# Reading a minibinder's interface with a RelE/ParE family toxin

The surface this binder covers is built from helices, neighbouring loops and a short stretch of strand on a type II toxin-antitoxin system RelE/ParE family toxin from Pseudomonadota.

Target sequence: MSKKINIKNFRDEWLDDFFEFSIPHKKIPSDIQITLLRKLDIINAATTWKDLRSPPGNRYEELSGKLNGYSSIRVNKQYRLIFKWVNGKAEDLYLDPHKY

Starting design, a 93-residue minibinder: MEELYNRLMEAFKEYVESGEPPFMIIQKDGNWIFVDYWPGDNLIEIEIEKLEETGEFDVKVWDLGSGLPILLKRVITSSEDEVIEILADVVAQ

Structure prediction before any mutation:
Amino acid sequence: MSKKINIKNFRDEWLDDFFEFSIPHKKIPSDIQITLLRKLDIINAATTWKDLRSPPGNRYEELSGKLNGYSSIRVNKQYRLIFKWVNGKAEDLYLDPHKY
Amino acid sequence: MEELYNRLMEAFKEYVESGEPPFMIIQKDGNWIFVDYWPGDNLIEIEIEKLEETGEFDVKVWDLGSGLPILLKRVITSSEDEVIEILADVVAQ
Repeated sequence: MSKKINIKNFRDEWLDDFFEFSIPHKKIPSDIQITLLRKLDIINAATTWKDLRSPPGNRYEELSGKLNGYSSIRVNKQYRLIFKWVNGKAEDLYLDPHKY
Repeated sequence: MEELYNRLMEAFKEYVESGEPPFMIIQKDGNWIFVDYWPGDNLIEIEIEKLEETGEFDVKVWDLGSGLPILLKRVITSSEDEVIEILADVVAQ
């Protein structure tokens, strides 16, 4: 049975496999894996975007420009998760290498 | 924040230098210090924000074990010693 509750789908199959089965991938550094999983768990448990403002270190934001309609939360200094809310679920969820 | 960061790195050196639980990662990011602490399988995240208007530290201790985060403790203090003591108390559990 899938772990997905409020995550509908991922952009990349390898991130889906990591979330569902803890399968490693070269694009997921080993030192972020535990934190990444916990951030995905937070998104999966969230029923509204307001849930993502806690902890404040998520630095939740709604993006603009070319990413209009997408939101992000911080994983660490070098990575964020990007997704869009559609009908109360996170869609097109992906790991973005991004310096804060 | 640089002085507090350096003090935390030294005070919790054994956890920072560990390669396995219990271990810590401490990161400074602007007016924030983030402490990710793994006592075992769980993740405790301590967020320390230096408040620009007062110079005080807003310290929040979060349980990120599973599901939505649970706020375990919040302290606002001007004392670096008290910040270190809060982390020491978390570790002592």

All structures here are predicted, and every outcome comes from scoring those models, not from measurement. Each variant is made from the baseline, the best design so far, and compared with it. Mutations carry forward only when their variant becomes the new baseline.

## E47→F/L68→E

What happens when the binder takes a phenylalanine in strand 3 and a glutamate in a loop?

Result: The variant ranks worse, and the starting design remains the baseline. Neither design can be placed reliably on the target, so contacts cannot explain the difference.

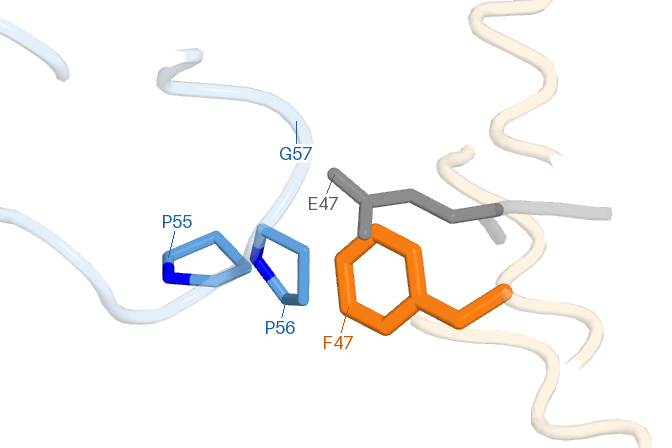
E47→F is shown with target P55, P56 and G57; in close-ups the old side chain is gray, the new one orange and target residues blue. Throughout, dashed lines are the polar contacts of just the one model drawn; the text goes by what most predictions agree on, which may be fewer bonds.

## D29→E/S66→K

How does a longer acid in strand 1 fare alongside a loop lysine?

Result: This pair is superior by the score and becomes the baseline. The binder now has a credible pose, in which E29 forms salt bridges with target R59 and R74, rests against target K77 and hydrogen-bonds to its backbone. Binder K66 only grazes target R38 and D41. Glutamate's extra methylene may bring the charge within reach of the arginines, though neither mutation is tested alone.

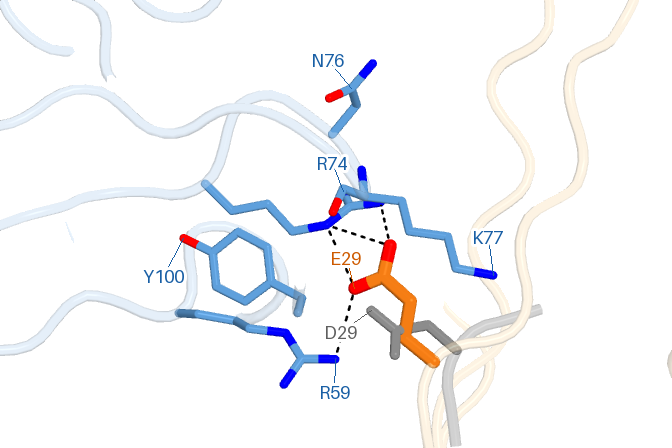
D29→E appears with target R59, R74, N76, K77 and Y100.

## Q27→L/F34→R

What follows from trading a strand 1 amide for leucine and a strand 2 ring for arginine?

Result: The design ranks far worse. In the baseline, binder Q27 hydrogen-bonds to target R74 and the K77 backbone, while binder F34 lies against target G57 and R74. The variant has no dependable pose. Leucine cannot make those hydrogen bonds, and arginine brings positive charge toward target R74, so either could be responsible.

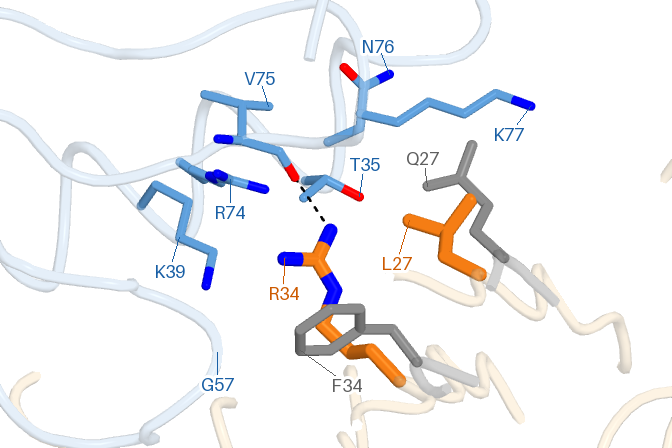
Q27→L/F34→R is drawn with target residues including G57, R74 and K77.

## L43→A/E47→K

How does strand 3 respond to a trimmed leucine and a reversed charge?

Result: By the score, this variant is far inferior. Binder L43 previously leaned on target R38, and binder E47 hydrogen-bonded to the target G57 backbone; now the whole placement is uncertain. Lost nonpolar bulk and the new charge are both plausible causes.

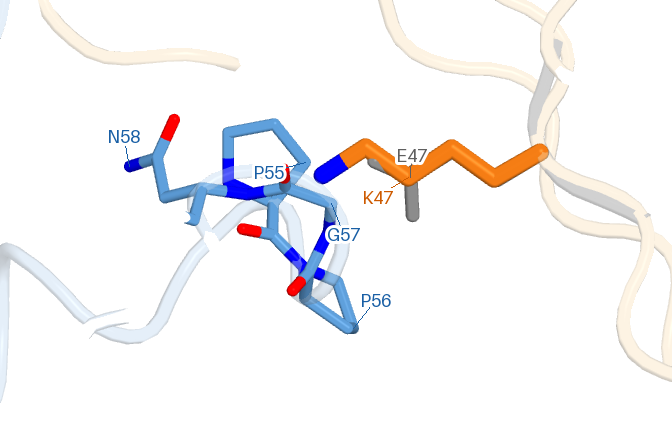
E47→K is laid onto the earlier design's pose beside target P55, P56, G57 and N58.

## W38→I

What does exchanging a strand 2 tryptophan for isoleucine do?

Result: It ranks far better and gives a new baseline. Both side chains contact target I34, but other binder residues gain partners: I25 meets target D31, and Q27 settles against target K77 and hydrogen-bonds to target Q78. The compact isoleucine probably preserves the hydrophobic contact while letting the sheet sit closer.

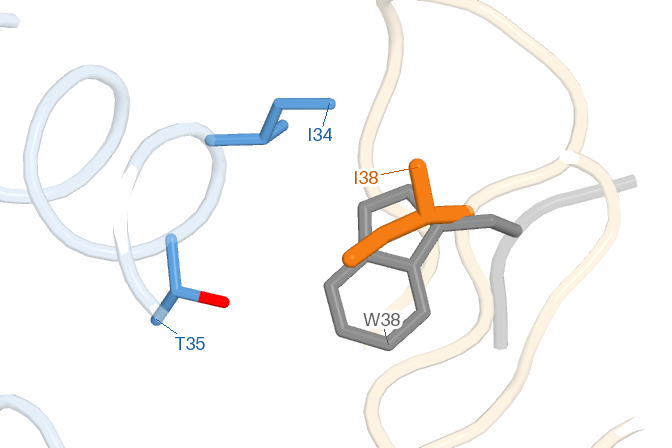
W38→I is shown beside target I34 and T35.

## D36→A

What if alanine replaces the nearby aspartate in strand 2?

Result: The variant is far inferior by the score. Binder D36 hydrogen-bonds to target T35, whereas alanine finds no consistent partner. Binder I25 also leaves target D31, and binder Q27 loses its hydrogen bonds to target R74 and Q78. New packing against target P56 and R59 does not compensate, suggesting that the aspartate helps align the sheet.

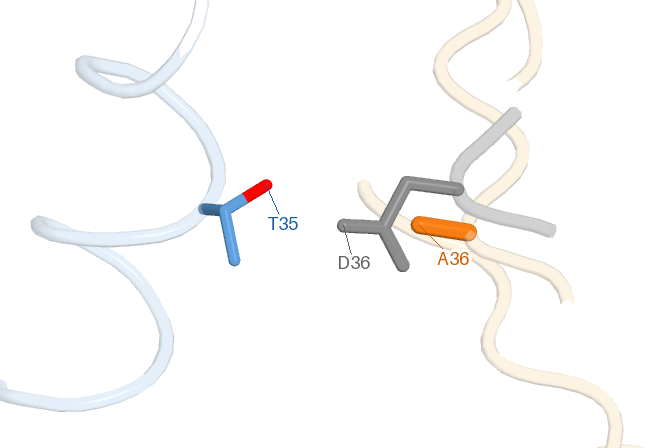
D36→A appears next to target T35.

## D41→K/G67→A

How do a charge reversal and an added methyl group in the binder's loops compare with the baseline?

Result: Together they rank worse. The backbone of binder D41 hydrogen-bonds to target R38, while its replacement, K41, merely brushes target I34. Binder A67 sits more firmly against target D41 than glycine does, but neighbouring L68 loses target A45 and D51. The loops may be shifting, with neither mutation isolated as the cause.

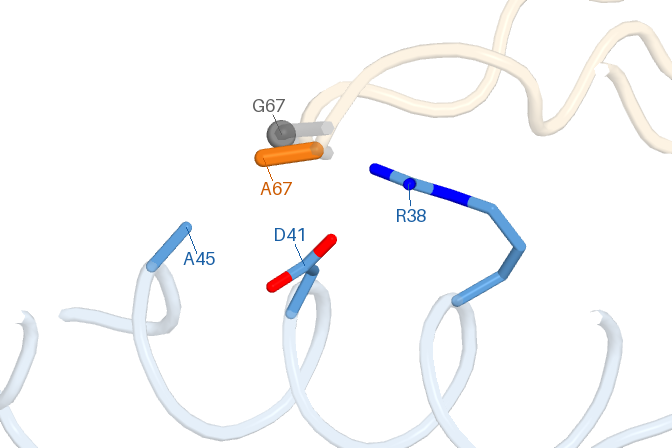
G67→A is drawn with target R38, D41 and A45.

## E47→S/G65→Q

What comes of a serine in strand 3 and a glutamine in place of a loop glycine?

Result: The ranking is about the same, so the baseline stays. Binder S47 contacts target P56 instead of hydrogen-bonding to the G57 backbone. Binder Q65 lacks glycine's backbone hydrogen bond to target R38 and only skims the surface. Added packing, of binder W32 against target P56 and binder F34 against target R59, may offset the losses.

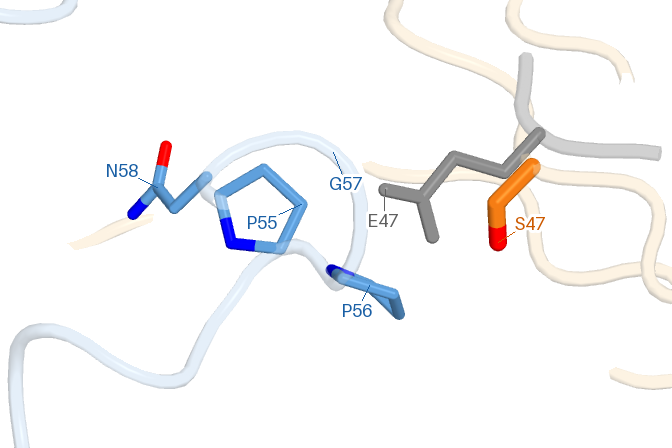
E47→S is shown with target P55, P56, G57 and N58.

## L43→E

What is the effect of turning the leucine in strand 3 into an acid?

Result: This mutation ranks far worse. Binder L43 lies across target T35 and R38. Glutamate keeps the T35 contact and adds a hydrogen bond there, but forms no salt bridge with R38, and binder D36 loses its own bond to T35. The site seems to need nonpolar bulk against the arginine's hydrocarbon stem, and the binder's acids may compete for the threonine.

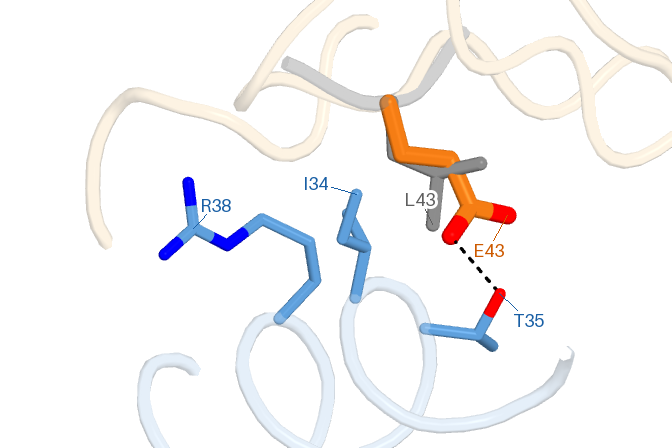
L43→E appears with target I34, T35 and R38.

## K60→Q

How does a neutral amide compare with lysine in strand 4?

Result: Glutamine is superior by the score and joins the baseline. Binder K60 hardly reaches target P56, whereas Q60 rests against it. Binder E47 gains contact with target P55, although binder P69 loses target S54. An uncharged side chain is plausibly easier to accommodate beside these nonpolar prolines.

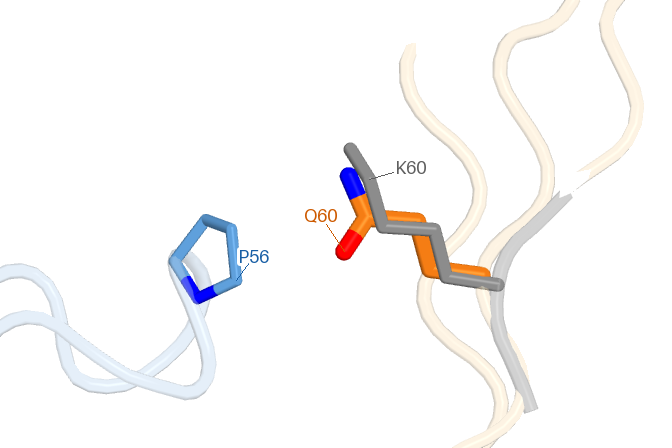
K60→Q is shown beside target P56.

## F34→I

What happens when a branched aliphatic side chain replaces the phenylalanine in strand 2?

Result: The variant is roughly level with the baseline and is not kept. Binder F34 touches target G57 and R74, and isoleucine retains only R74. Nonpolar contact with that arginine may matter more than the aromatic ring itself.

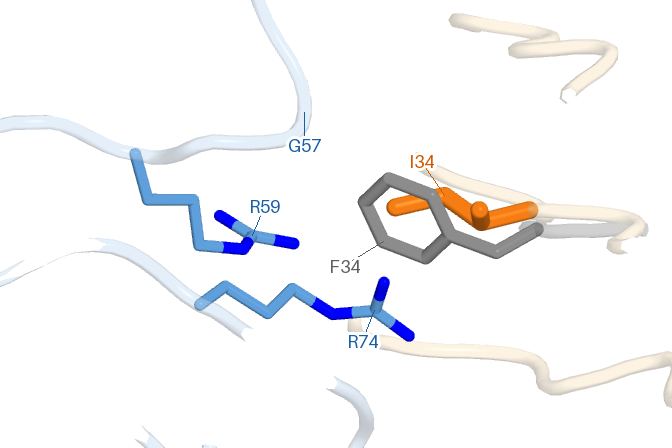
F34→I is drawn with target G57, R59 and R74.

## E47→V/Q60→V

How do valines fare in strands 3 and 4?

Result: The score rates them far inferior. Binder position 47 gives up target P55 and the G57 backbone hydrogen bond, leaving both valines against target P56. Binder I25, E29 and L64 also lose interactions with target D31, K77 and R38, respectively. Shortening both side chains may shift the sheet, but their separate effects are unknown.

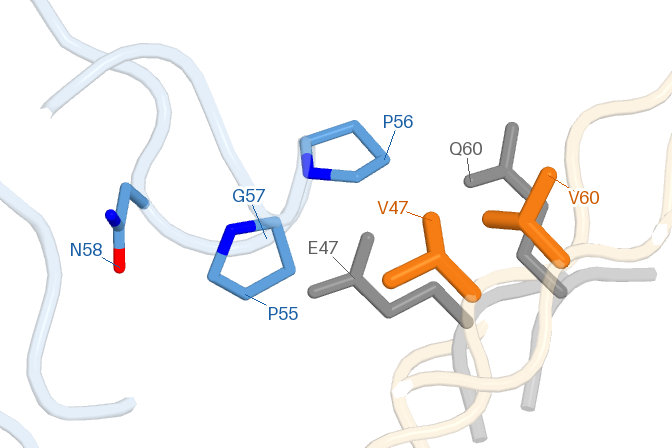
E47→V/Q60→V appears with target P55, P56, G57 and N58.

## F34→M/G40→E

What does a flexible methionine in strand 2 do together with a loop glutamate?

Result: The combination ranks worse. Binder M34 contacts target N76 instead of G57 and R74, while position 40 remains at the fringe of target I34. Binder Q27 loses its hydrogen bond to target R74, and binder E29 its salt bridge with target R59. Methionine may support this polar network less well, though the glycine replacement could also contribute.

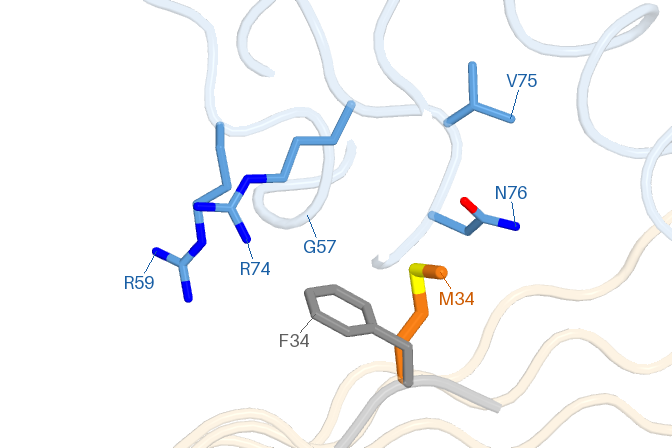
F34→M is shown with target G57, R59, R74, V75 and N76.

## E47→I

What if isoleucine replaces this strand 3 glutamate, with nothing else altered?

Result: The ranking hardly moves, and the baseline stands. Binder E47 contacts target P55 and hydrogen-bonds to the G57 backbone, whereas isoleucine only skirts P55, P56 and G57. That hydrogen bond appears dispensable, so its loss alone is unlikely to explain the poorer paired variants at this position.

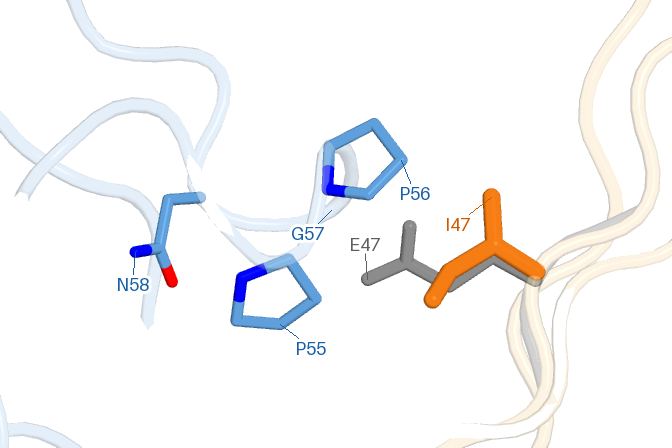
E47→I is drawn with target P55, P56, G57 and N58.

## K66→D

How does the design respond when a loop lysine becomes aspartate?

Result: It scores about the same, and lysine is retained. Binder K66 lightly touches target R38 and D41, and aspartate just grazes the latter. Charge probably matters little at so peripheral a position.

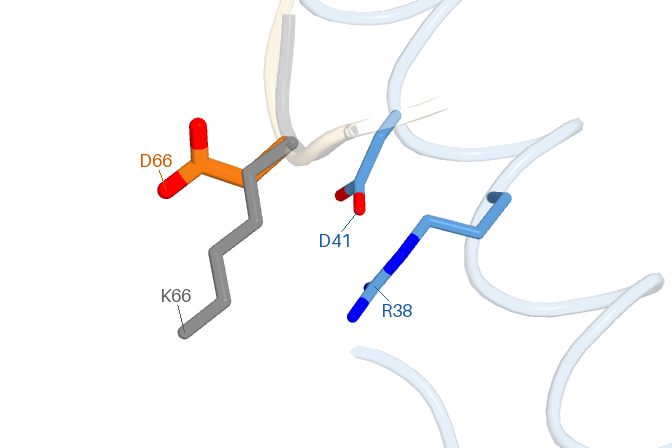
K66→D appears near target R38 and D41.

## K28→R/E45→K

What follows from a swap of basic residues in strand 1 and a charge reversal in strand 3?

Result: This variant ranks far worse. The backbone of binder K28 hydrogen-bonds to target K77, which R28 scarcely contacts. Binder E45 forms a salt bridge with target K39, whereas K45 puts positive charge near target R74. Exchanging attraction for repulsion is a likely cause, although the pairing leaves it unproven.

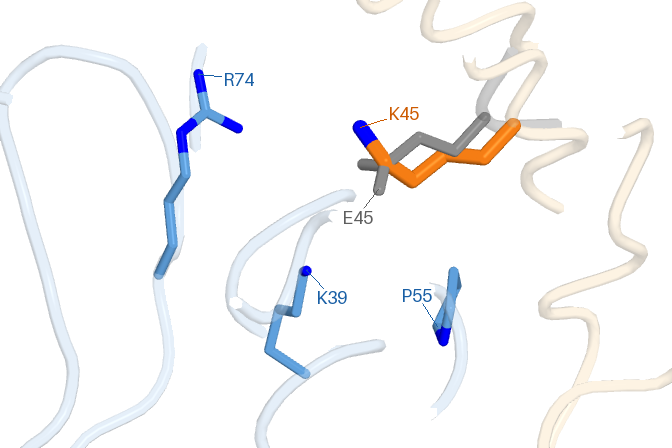
E45→K is shown with target K39, P55 and R74.

## G65→Q/K66→D

What happens when these adjacent loop mutations are combined?

Result: There is no real change in rank, and neither is adopted. Both binder positions make only glancing contact with target R38 and D41, before and after, while binder L64 gains packing against target R38. This short stretch seems tolerant of substitution.

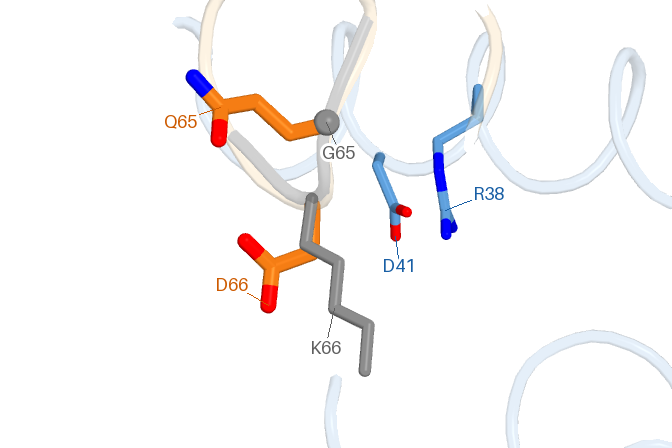
G65→Q/K66→D is drawn beside target R38 and D41.

## The final design

The best design overall carries D29→E/W38→I/K60→Q/S66→K. It ranks far better than the start, and its interface is predicted with confidence.

Final sequence: MEELYNRLMEAFKEYVESGEPPFMIIQKEGNWIFVDYIPGDNLIEIEIEKLEETGEFDVQVWDLGKGLPILLKRVITSSEDEVIEILADVVAQ

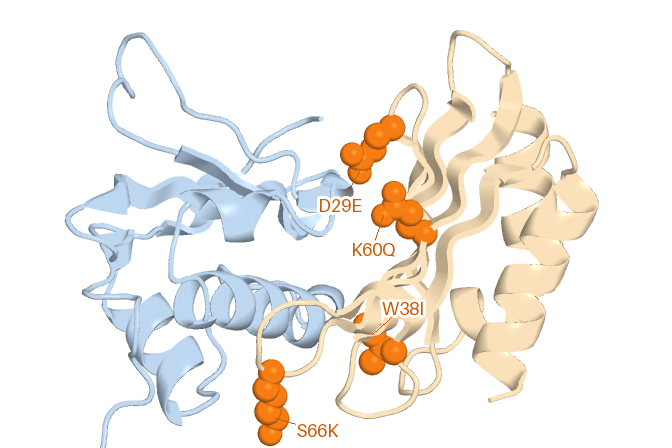
The final complex shows the target in pale blue and the binder in pale orange, with side chains that differ from the start as orange spheres.

## What this target wants from a binder

The predictions favor a sheet that offers acids and hydrogen-bonding groups to the target's basic and polar residues. On the binder, that means glutamate at 29 for target R59 and R74, glutamate at 45 for target K39, glutamine at 27 for target R74 and K77, and aspartate at 36 for target T35. Of these, only position 36 is tested alone.

They also favor well-fitted nonpolar side chains: compact isoleucine at binder 38 against target I34, leucine at 43 against target T35 and R38, and phenylalanine or isoleucine at 34 against target R74. Neutral glutamine at binder 60 suits target P56. Binder W32, W62, L64, L68 and P69 extend the modelled packing, though their individual contributions are untested. Binder 47 accepts serine or isoleucine, 65 glutamine and 66 aspartate.

The clearest things to avoid for predicted binding are tryptophan at binder 38, alanine at 36 and glutamate at 43, with lysine at 60 a lesser liability. Paired mutations also argue, less directly, against positive charge at binder 34 or 45, near target R74, and against valines at both 47 and 60.